The starting design is a 118-residue nanobody directed at a PqqD family protein from Pseudomonadota, or possibly one domain of that protein.

Target sequence: MDGFMNAVTRFHRPRWVIARVIDDKTVLYQADSGEVFYLEGTAVAMWRWIAERDDFTMDDLAQAMSAAFAGDPDQMRAEIKTFIDDLVEQSLLHIGEAAACR

Starting nanobody: EVQLQASGGGLVQPGGSLRLSCAASGIRFDSYTFSWYRQAPGKQREVVATITPSGSTNYQDSVEGRFTISRDMAKNTVYLQMNSLKPEDTAVYFCNARHIHFKGREYWGQGTQVTVSS

In silico complex, binder last:
Amino acid sequence: MDGFMNAVTRFHRPRWVIARVIDDKTVLYQADSGEVFYLEGTAVAMWRWIAERDDFTMDDLAQAMSAAFAGDPDQMRAEIKTFIDDLVEQSLLHIGEAAACR
Amino acid sequence: EVQLQASGGGLVQPGGSLRLSCAASGIRFDSYTFSWYRQAPGKQREVVATITPSGSTNYQDSVEGRFTISRDMAKNTVYLQMNSLKPEDTAVYFCNARHIHFKGREYWGQGTQVTVSS
């Protein structure tokens, strides 16, 4: 699977990632690694959006966040890229293949 | 494995300068806020300077205007330029990396001694 990311790259949640929203906190559990992740700040809103979908592109998330949050669009886009990279690094997201476009 | 390697400390006379370096490995550099902390003998560790992934900086009042935090993204290194050093700046200096999205994910480097004395 390519590690390269671009505007057409699709992402999805693997089945072994478990998420719970408790009060104002989002906790992710990666069952394969046994690691627990506590999201905070804008990461909570981004994950909530991700959790409602089977798959998505970086542009999909960027459009959703620009509608929901005020601020510098370039800074928001950079934060989104960083968040996606972090999730992929921890196997909390996986990259889909181009074949899924059919 | 994550490692933060702090270096550049030493003995310097009042009014002198030092540049501390913190080389980071095993992390995605853009995903962390980096800080320099210091701890003088018998004192609590305190934050001195912070730099975010966007490049925003913050300084403790006592060092603002004298210290500058910066980074080199290509070398995965954070710097603290310390000018106009005073005896009260004497401390062990530590670099710290805190993940911007995952609460509690944080790493500390080994300290580097800075001594400002006649």
């Amino acid at each position: 699977m390519d590690g390269f990311m671009n505007a057409v790259t699709r992402f999805h949640r693997p089945r072994w990632v478990i998420a719970r929203v408790i009060d104002d906190k989002t906790v992710l559990y990666q069952a394969d690694s046994g690691e627990v992740f506590y999201l905070e700040g804008t990461a909570v809103a981004m994950w909530r959006w991700i959790a409602e979908r089977d798959d998505f592109t970086m542009d999909d998330l960027a459009q959703a966040m620009s509608a929901a949050f005020a601020g510098d669009p370039d800074q928001m886009r950079a934060e989104i890229k960083t968040f996606i990279d972090d999730l992929v690094e921890q196997s909390l997201l996986h990259i889909g293949e181009a074949a899924a476009c059919r | 494995e994550v490692q933060l390697q702090a270096s550049g400390g030493g003995l310097v006379q009042p009014g002198g300068s030092l540049r501390l370096s913190c080389a980071a490995s095993g992390i995605r550099f853009d995903s962390y806020t980096f800080s320099w902390y210091r701890q003088a003998p018998g004192k609590q560790r305190e934050v001195v300077a912070t730099i975010t992934p966007s490049g925003s900086t913050n300084y403790q009042d006592s060092v603002e205007g004298r210290f500058t935090i910066s980074r080199d993204m290509a070398k995965n290194t954070v710097y603290l330029q310390m000018n106009s050093l005073k005896p009260e700046d004497t401390a062990v200096y530590f670099c710290n990396a805190r993940h911007i999205h995952f609460k509690g994910r944080e790493y500390w480097g080994q300290g580097t001694q800075v001594t400002v004395s006649s």

Residues are numbered sequentially along each chain, not by an antibody scheme. All structures and binding outcomes here come from computation, not measurement.

The nanobody sits mainly on its CDR3 loop. Its H101 lies against target helix residues A43, T82 and F83, and its F102 among target F37, L39, D86, L87, Q90 and L92. Binder H101 and K103 make backbone hydrogen bonds with target E40 and Y38, respectively. Binder S31, H99 and H101 hydrogen-bond to target D86, while salt bridges join binder R28 to target D86 and E89, and binder R105 to target E35.

Each trial mutates the best design so far, called the parent, and is compared with it.

## Trial 1: Position 102

What follows from F to S at binder position 102, in CDR3?

Result: The modelled interface deteriorates sharply. The parent's ring rests against target F37, L39, D86, L87, Q90 and L92, whereas the variant cannot be placed reliably. Small, polar serine probably leaves this largely hydrophobic patch uncovered. The parent stays.

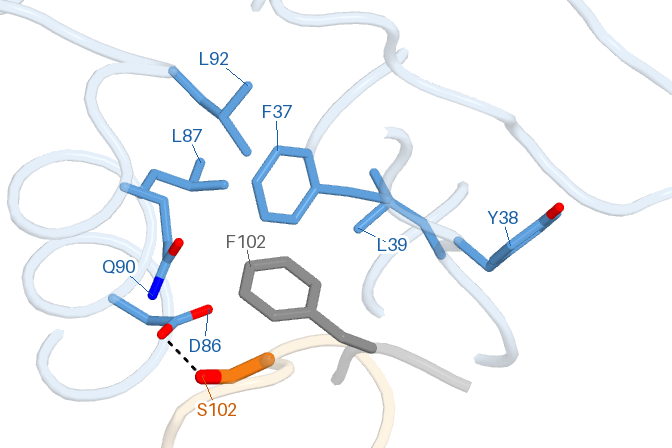
F to S at position 102 near target F37, L39, L87 and L92, with the old side chain gray, the new one orange and target residues blue. In every panel, a dashed line is a polar contact in that particular model; the description keeps to bonds found in a majority of the models.

## Trial 2: Position 100

How does I to Q at binder position 100, in CDR3, fare?

Result: The variant is expected to be a stronger binder. Isoleucine only grazes target T82, but glutamine's amide hydrogen-bonds to it. Binder H101 also gives up its packing on T82, settles against target M46 and E79, and hydrogen-bonds to E79. Either change could contribute. Q100 is carried forward.

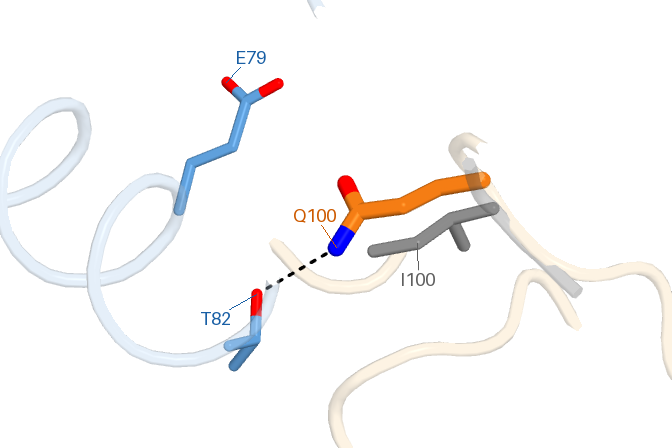
I to Q at position 100, with target E79 and T82.

## Trial 3: Position 105

What does R to K at binder position 105, in CDR3, do?

Result: The predicted effect is negative. Arginine lies against target F37, while lysine loses that contact and merely brushes target Q90. The charge is unchanged, so arginine's flat guanidinium group may be what suits the aromatic ring. R105 stays.

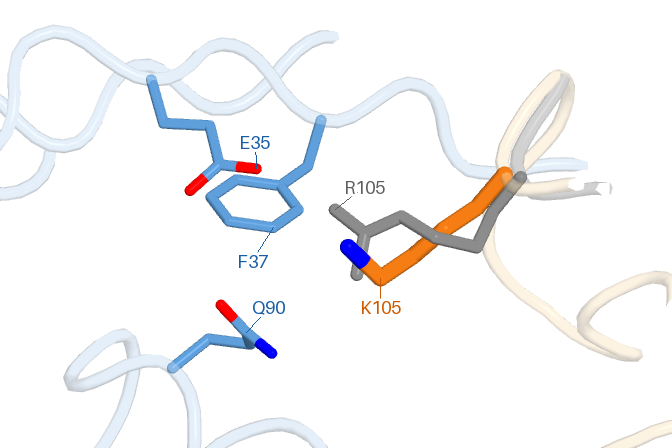
R to K at position 105, with target E35, F37 and Q90.

## Trial 4: Position 101

What happens with H to L at binder position 101, in CDR3?

Result: The mutation is predicted to destabilize the complex severely. Histidine contacts target A43, M46, E79 and F83, and hydrogen-bonds to E79 and the E40 backbone. Leucine yields no dependable binding geometry, perhaps because a branched side chain fits this space less well than a flat ring. The parent is kept.

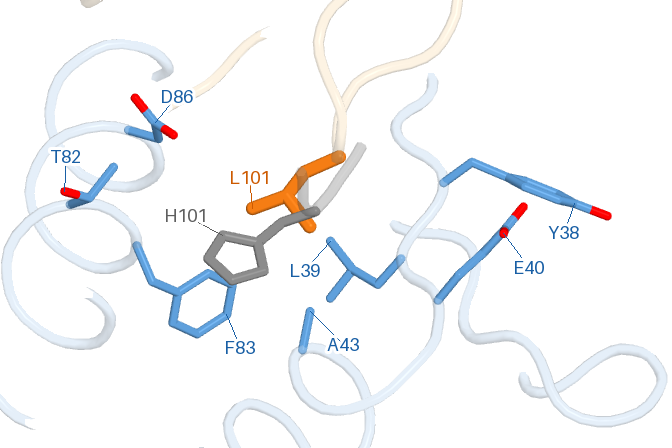
H to L at position 101, with target E40, A43, T82, F83 and D86.

## Trial 5: Position 103

What is the effect of K to E at binder position 103, in CDR3?

Result: The modelled interface improves. Lysine sits near the like charge of target K25, and glutamate turns that pairing into a salt bridge. The backbone bond to target Y38 and the packing on Y38 and E40 persist. The bridge apparently outweighs both the new like-charge approach to E40 and the loss of binder Q100's bond to target T82. E103 joins Q100 in the parent.

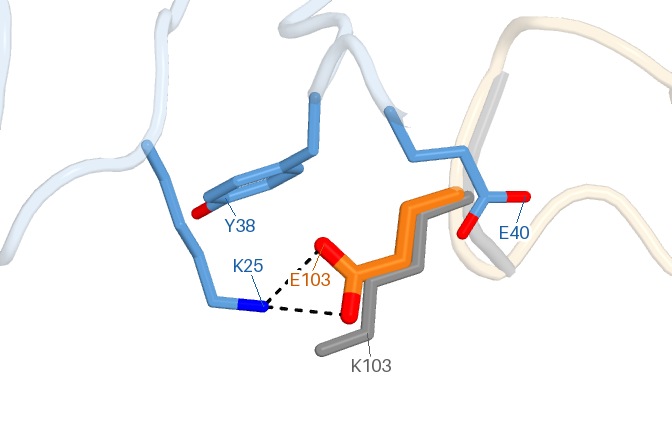
K to E at position 103, with target K25, Y38 and E40.

## Trial 6: Position 99

How does the complex respond to H to R at binder position 99, in CDR3?

Result: A much weaker binder is expected. Histidine hydrogen-bonds to target D86, but with arginine the nanobody finds no convincing position. Although its charge complements aspartate, the longer side chain may not fit here. H99 stays.

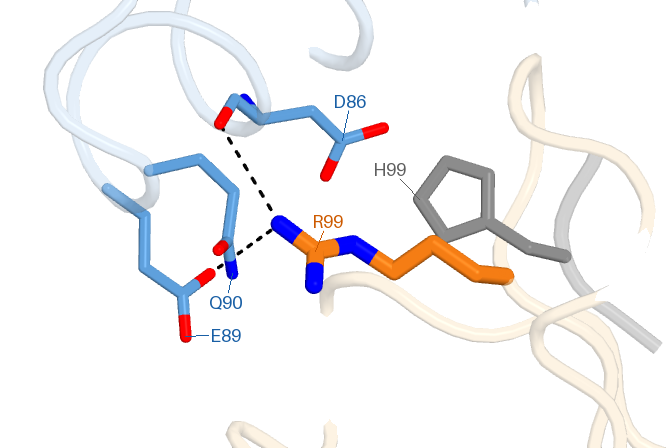
H to R at position 99, with target D86, E89 and Q90.

## Trial 7: Position 99

What about H to K at binder position 99?

Result: The change is predicted to destabilize the complex. Lysine replaces the hydrogen bond to target D86 with packing and a salt bridge, but binder F102 loses contact with target L87. As with arginine, a long side chain may disturb the loop's fit more than its charge helps. The parent is unchanged.

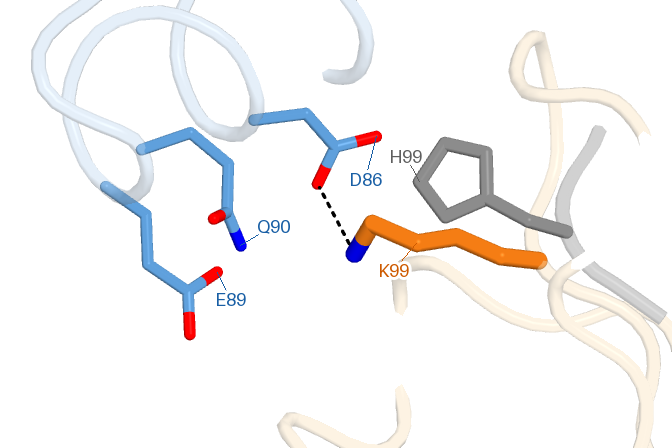
H to K at position 99, with target D86, E89 and Q90.

## Trial 8: Position 28

What comes of R to G at binder position 28, in CDR1?

Result: The predicted effect is strongly negative. Arginine leans on target D85 and forms salt bridges with D86 and E89, whereas the glycine variant has no trustworthy placement. Removing the side chain probably costs an anchor on this acidic helix and may loosen CDR1. R28 is retained.

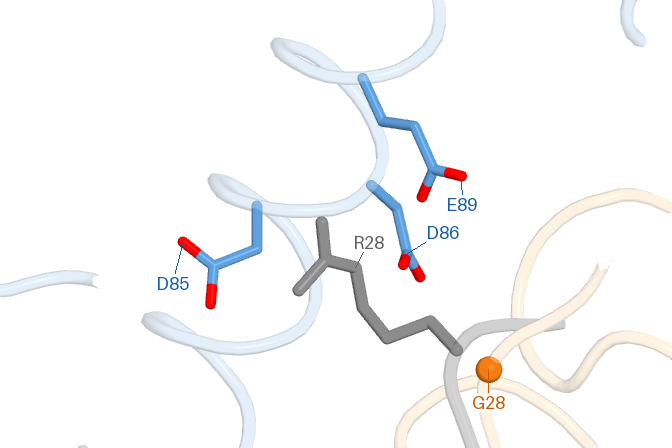
R to G at position 28, with target D85, D86 and E89.

## Trial 9: Position 102

How does F to D at binder position 102 turn out?

Result: The modelled interface deteriorates greatly. Phenylalanine covers target F37, L39, D86 and L87 in this parent, and no reliable arrangement emerges with aspartate. It would remove the ring and put a negative charge beside both hydrophobic residues and acidic D86, which plausibly explains the loss. F102 stays.

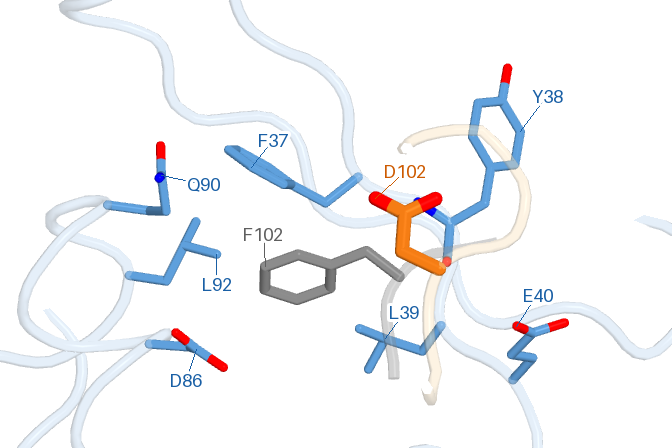
F to D at position 102, laid onto the parent's pose, with target F37, L39, D86 and L92.

## Trial 10: Position 98

What does R to K at binder position 98, in CDR3, bring?

Result: Predicted binding is essentially unchanged. Arginine forms a salt bridge with target E40, which lysine scarcely reaches. That bridge may contribute little, or the retained positive charge may suffice. The parent keeps R98.

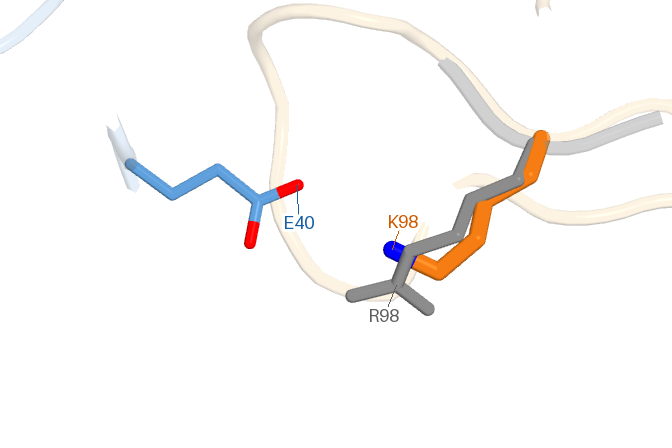
R to K at position 98, with target E40.

## Trial 11: Position 103

What happens with E to V at binder position 103?

Result: The variant is expected to be a weaker binder. Valine preserves the contacts with target Y38 and E40 and removes the like-charge pairing, but forfeits the bridge to target K25. Binder H101 trades its E40 backbone bond and its packing on target A43 and M46 for contacts with T82 and D86, while binder F102 gains target Q90. Both the missing bridge and this rearrangement may matter. E103 stays.

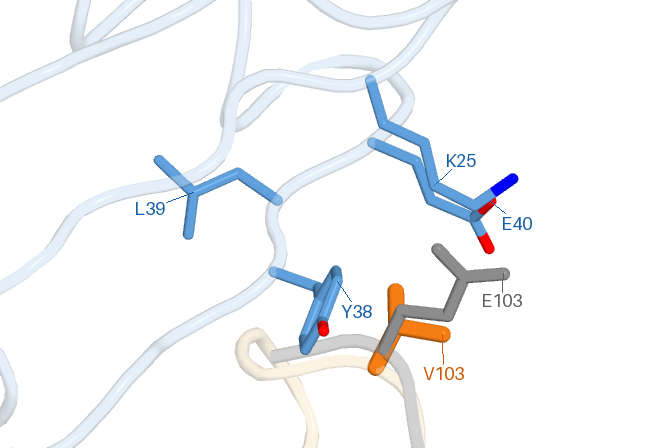
E to V at position 103, with target K25, Y38, L39 and E40.

## Trial 12: Position 103

And E to S at binder position 103?

Result: The predicted effect is negative. Serine keeps the backbone bond and packing and adds a hydrogen bond to target E40, while binder Q100 regains its bond to target T82. Like valine, however, it lacks the bridge to target K25, which points to that charge pair as glutamate's advantage. The parent stands.

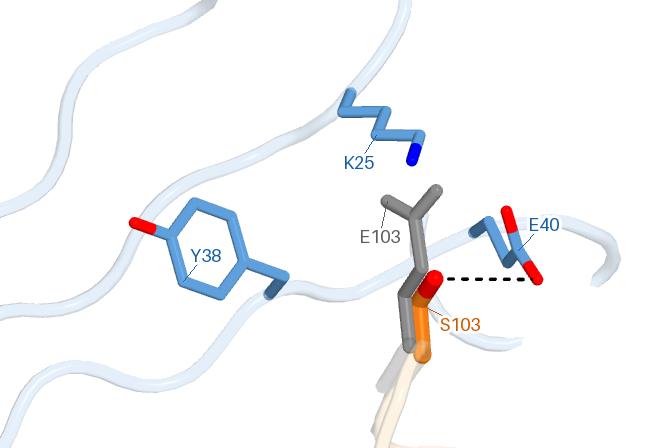
E to S at position 103, with target K25, Y38 and E40.

## Trial 13: Position 101

How does H to F at binder position 101 fare?

Result: The mutation is predicted to stabilize the complex. Phenylalanine gives up the hydrogen bond to target E79, but keeps the E40 backbone bond and the packing on A43, M46, E79 and F83, and adds T82. Binder R28 also gains packing on target E89, and binder F102 on target Q90. A larger, nonpolar ring seems to fill this space between helices better. F101 enters the parent alongside Q100 and E103.

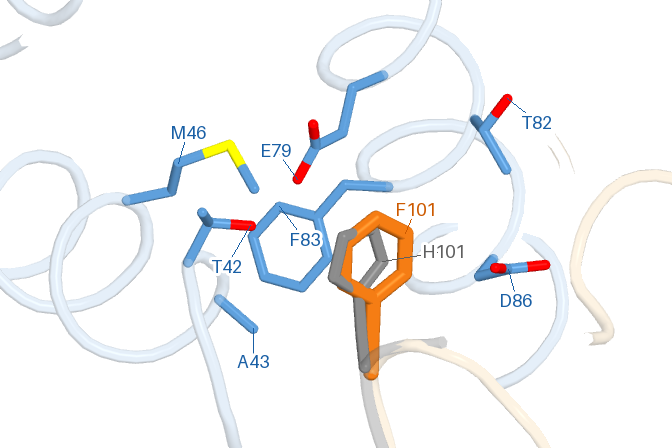
H to F at position 101, with target A43, M46, E79, T82 and F83.

## Trial 14: Position 101

What follows from F to Y at binder position 101?

Result: The modelled interface deteriorates sharply. Tyrosine keeps most of phenylalanine's contacts and exchanges packing on target E79 for a hydrogen bond to its backbone. These contacts do not explain so large a drop, though the added hydroxyl may be crowded or costly to bury. F101 stays.

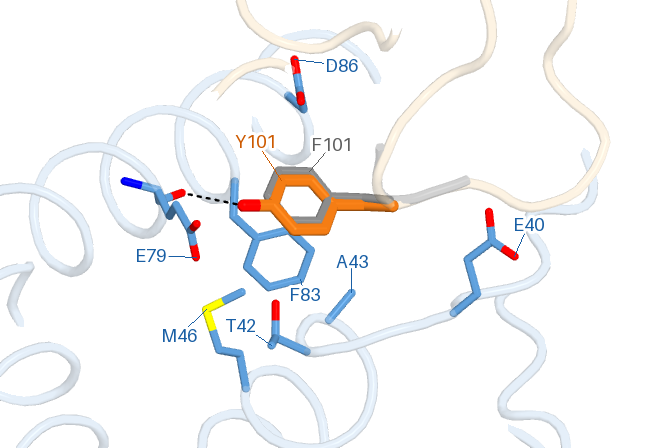
F to Y at position 101, with target A43, M46, E79 and F83.

## Trial 15: Position 30

What is the effect of D to N at binder position 30, in CDR1?

Result: The predicted effect is neutral. Both side chains make only glancing contact with target T82, so the charge here appears to matter little. The parent keeps D30.

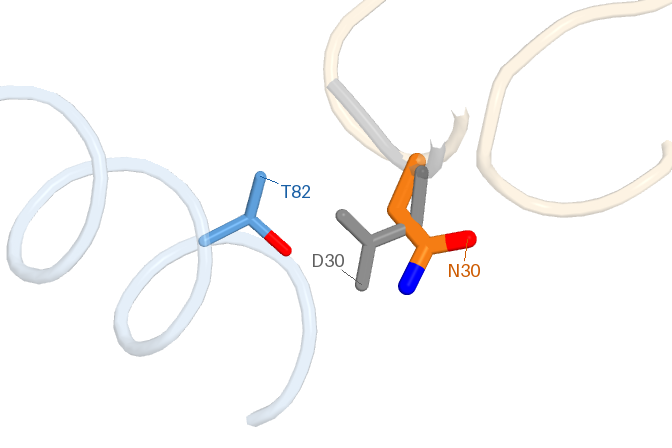
D to N at position 30, with target T82.

## Trial 16: Position 102

What does F to L at binder position 102 do?

Result: A far weaker binder is expected. Phenylalanine spans target F37, L39, D86, L87, Q90 and L92, while the leucine variant cannot be positioned with confidence. Taken with serine and aspartate, this suggests that the patch needs the ring's size and shape as well as its hydrophobicity. F102 is retained.

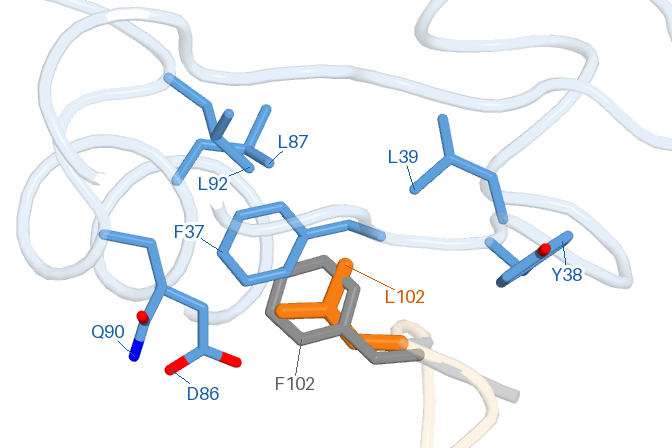
F to L at position 102, with target F37, L39, L87 and L92.

## The final design and what the target wants

The best design comes from trial 13 and carries I to Q at position 100, H to F at position 101 and K to E at position 103. It is expected to be a much stronger binder than the start, though confidence in its modelled interface is only moderate.

Final nanobody: EVQLQASGGGLVQPGGSLRLSCAASGIRFDSYTFSWYRQAPGKQREVVATITPSGSTNYQDSVEGRFTISRDMAKNTVYLQMNSLKPEDTAVYFCNARHQFFEGREYWGQGTQVTVSS

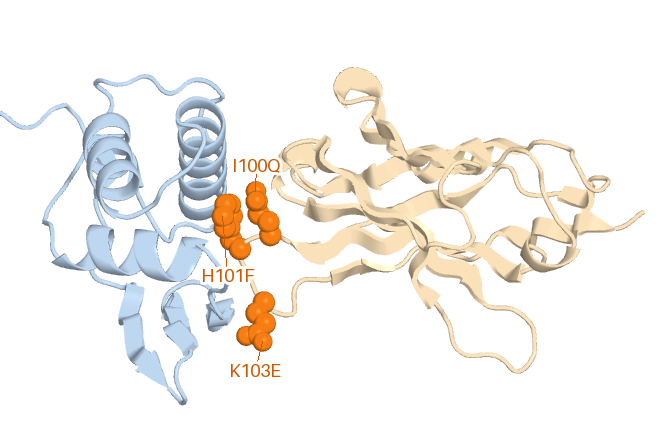
The whole final complex, with the target pale blue, the binder pale orange and side chains that differ from the start as orange spheres.

The predictions favor neighboring phenylalanines at the heart of CDR3: binder F101 against target A43, M46, T82 and F83, and binder F102 against target F37, L39, L87 and L92. Backbone bonds to target Y38 and E40 flank this core.

Around it, they favor glutamate at binder position 103 facing target K25, arginine at 28 facing target D85, D86 and E89, and arginine at 105 beside target F37 and E35. Compact histidine suits binder position 99 next to target D86, and glutamine is preferred to isoleucine at 100, although its bond to target T82 comes and goes. Binder positions 30 and 98 tolerate the conservative changes tried.

They argue against leucine at either core position, tyrosine at 101, small polar or acidic residues at 102, long basic residues at 99, and removing the side chain at 28 or the negative charge at 103. In these models, a new hydrogen bond or salt bridge does not by itself make a better design: the side chain also has to fit its site.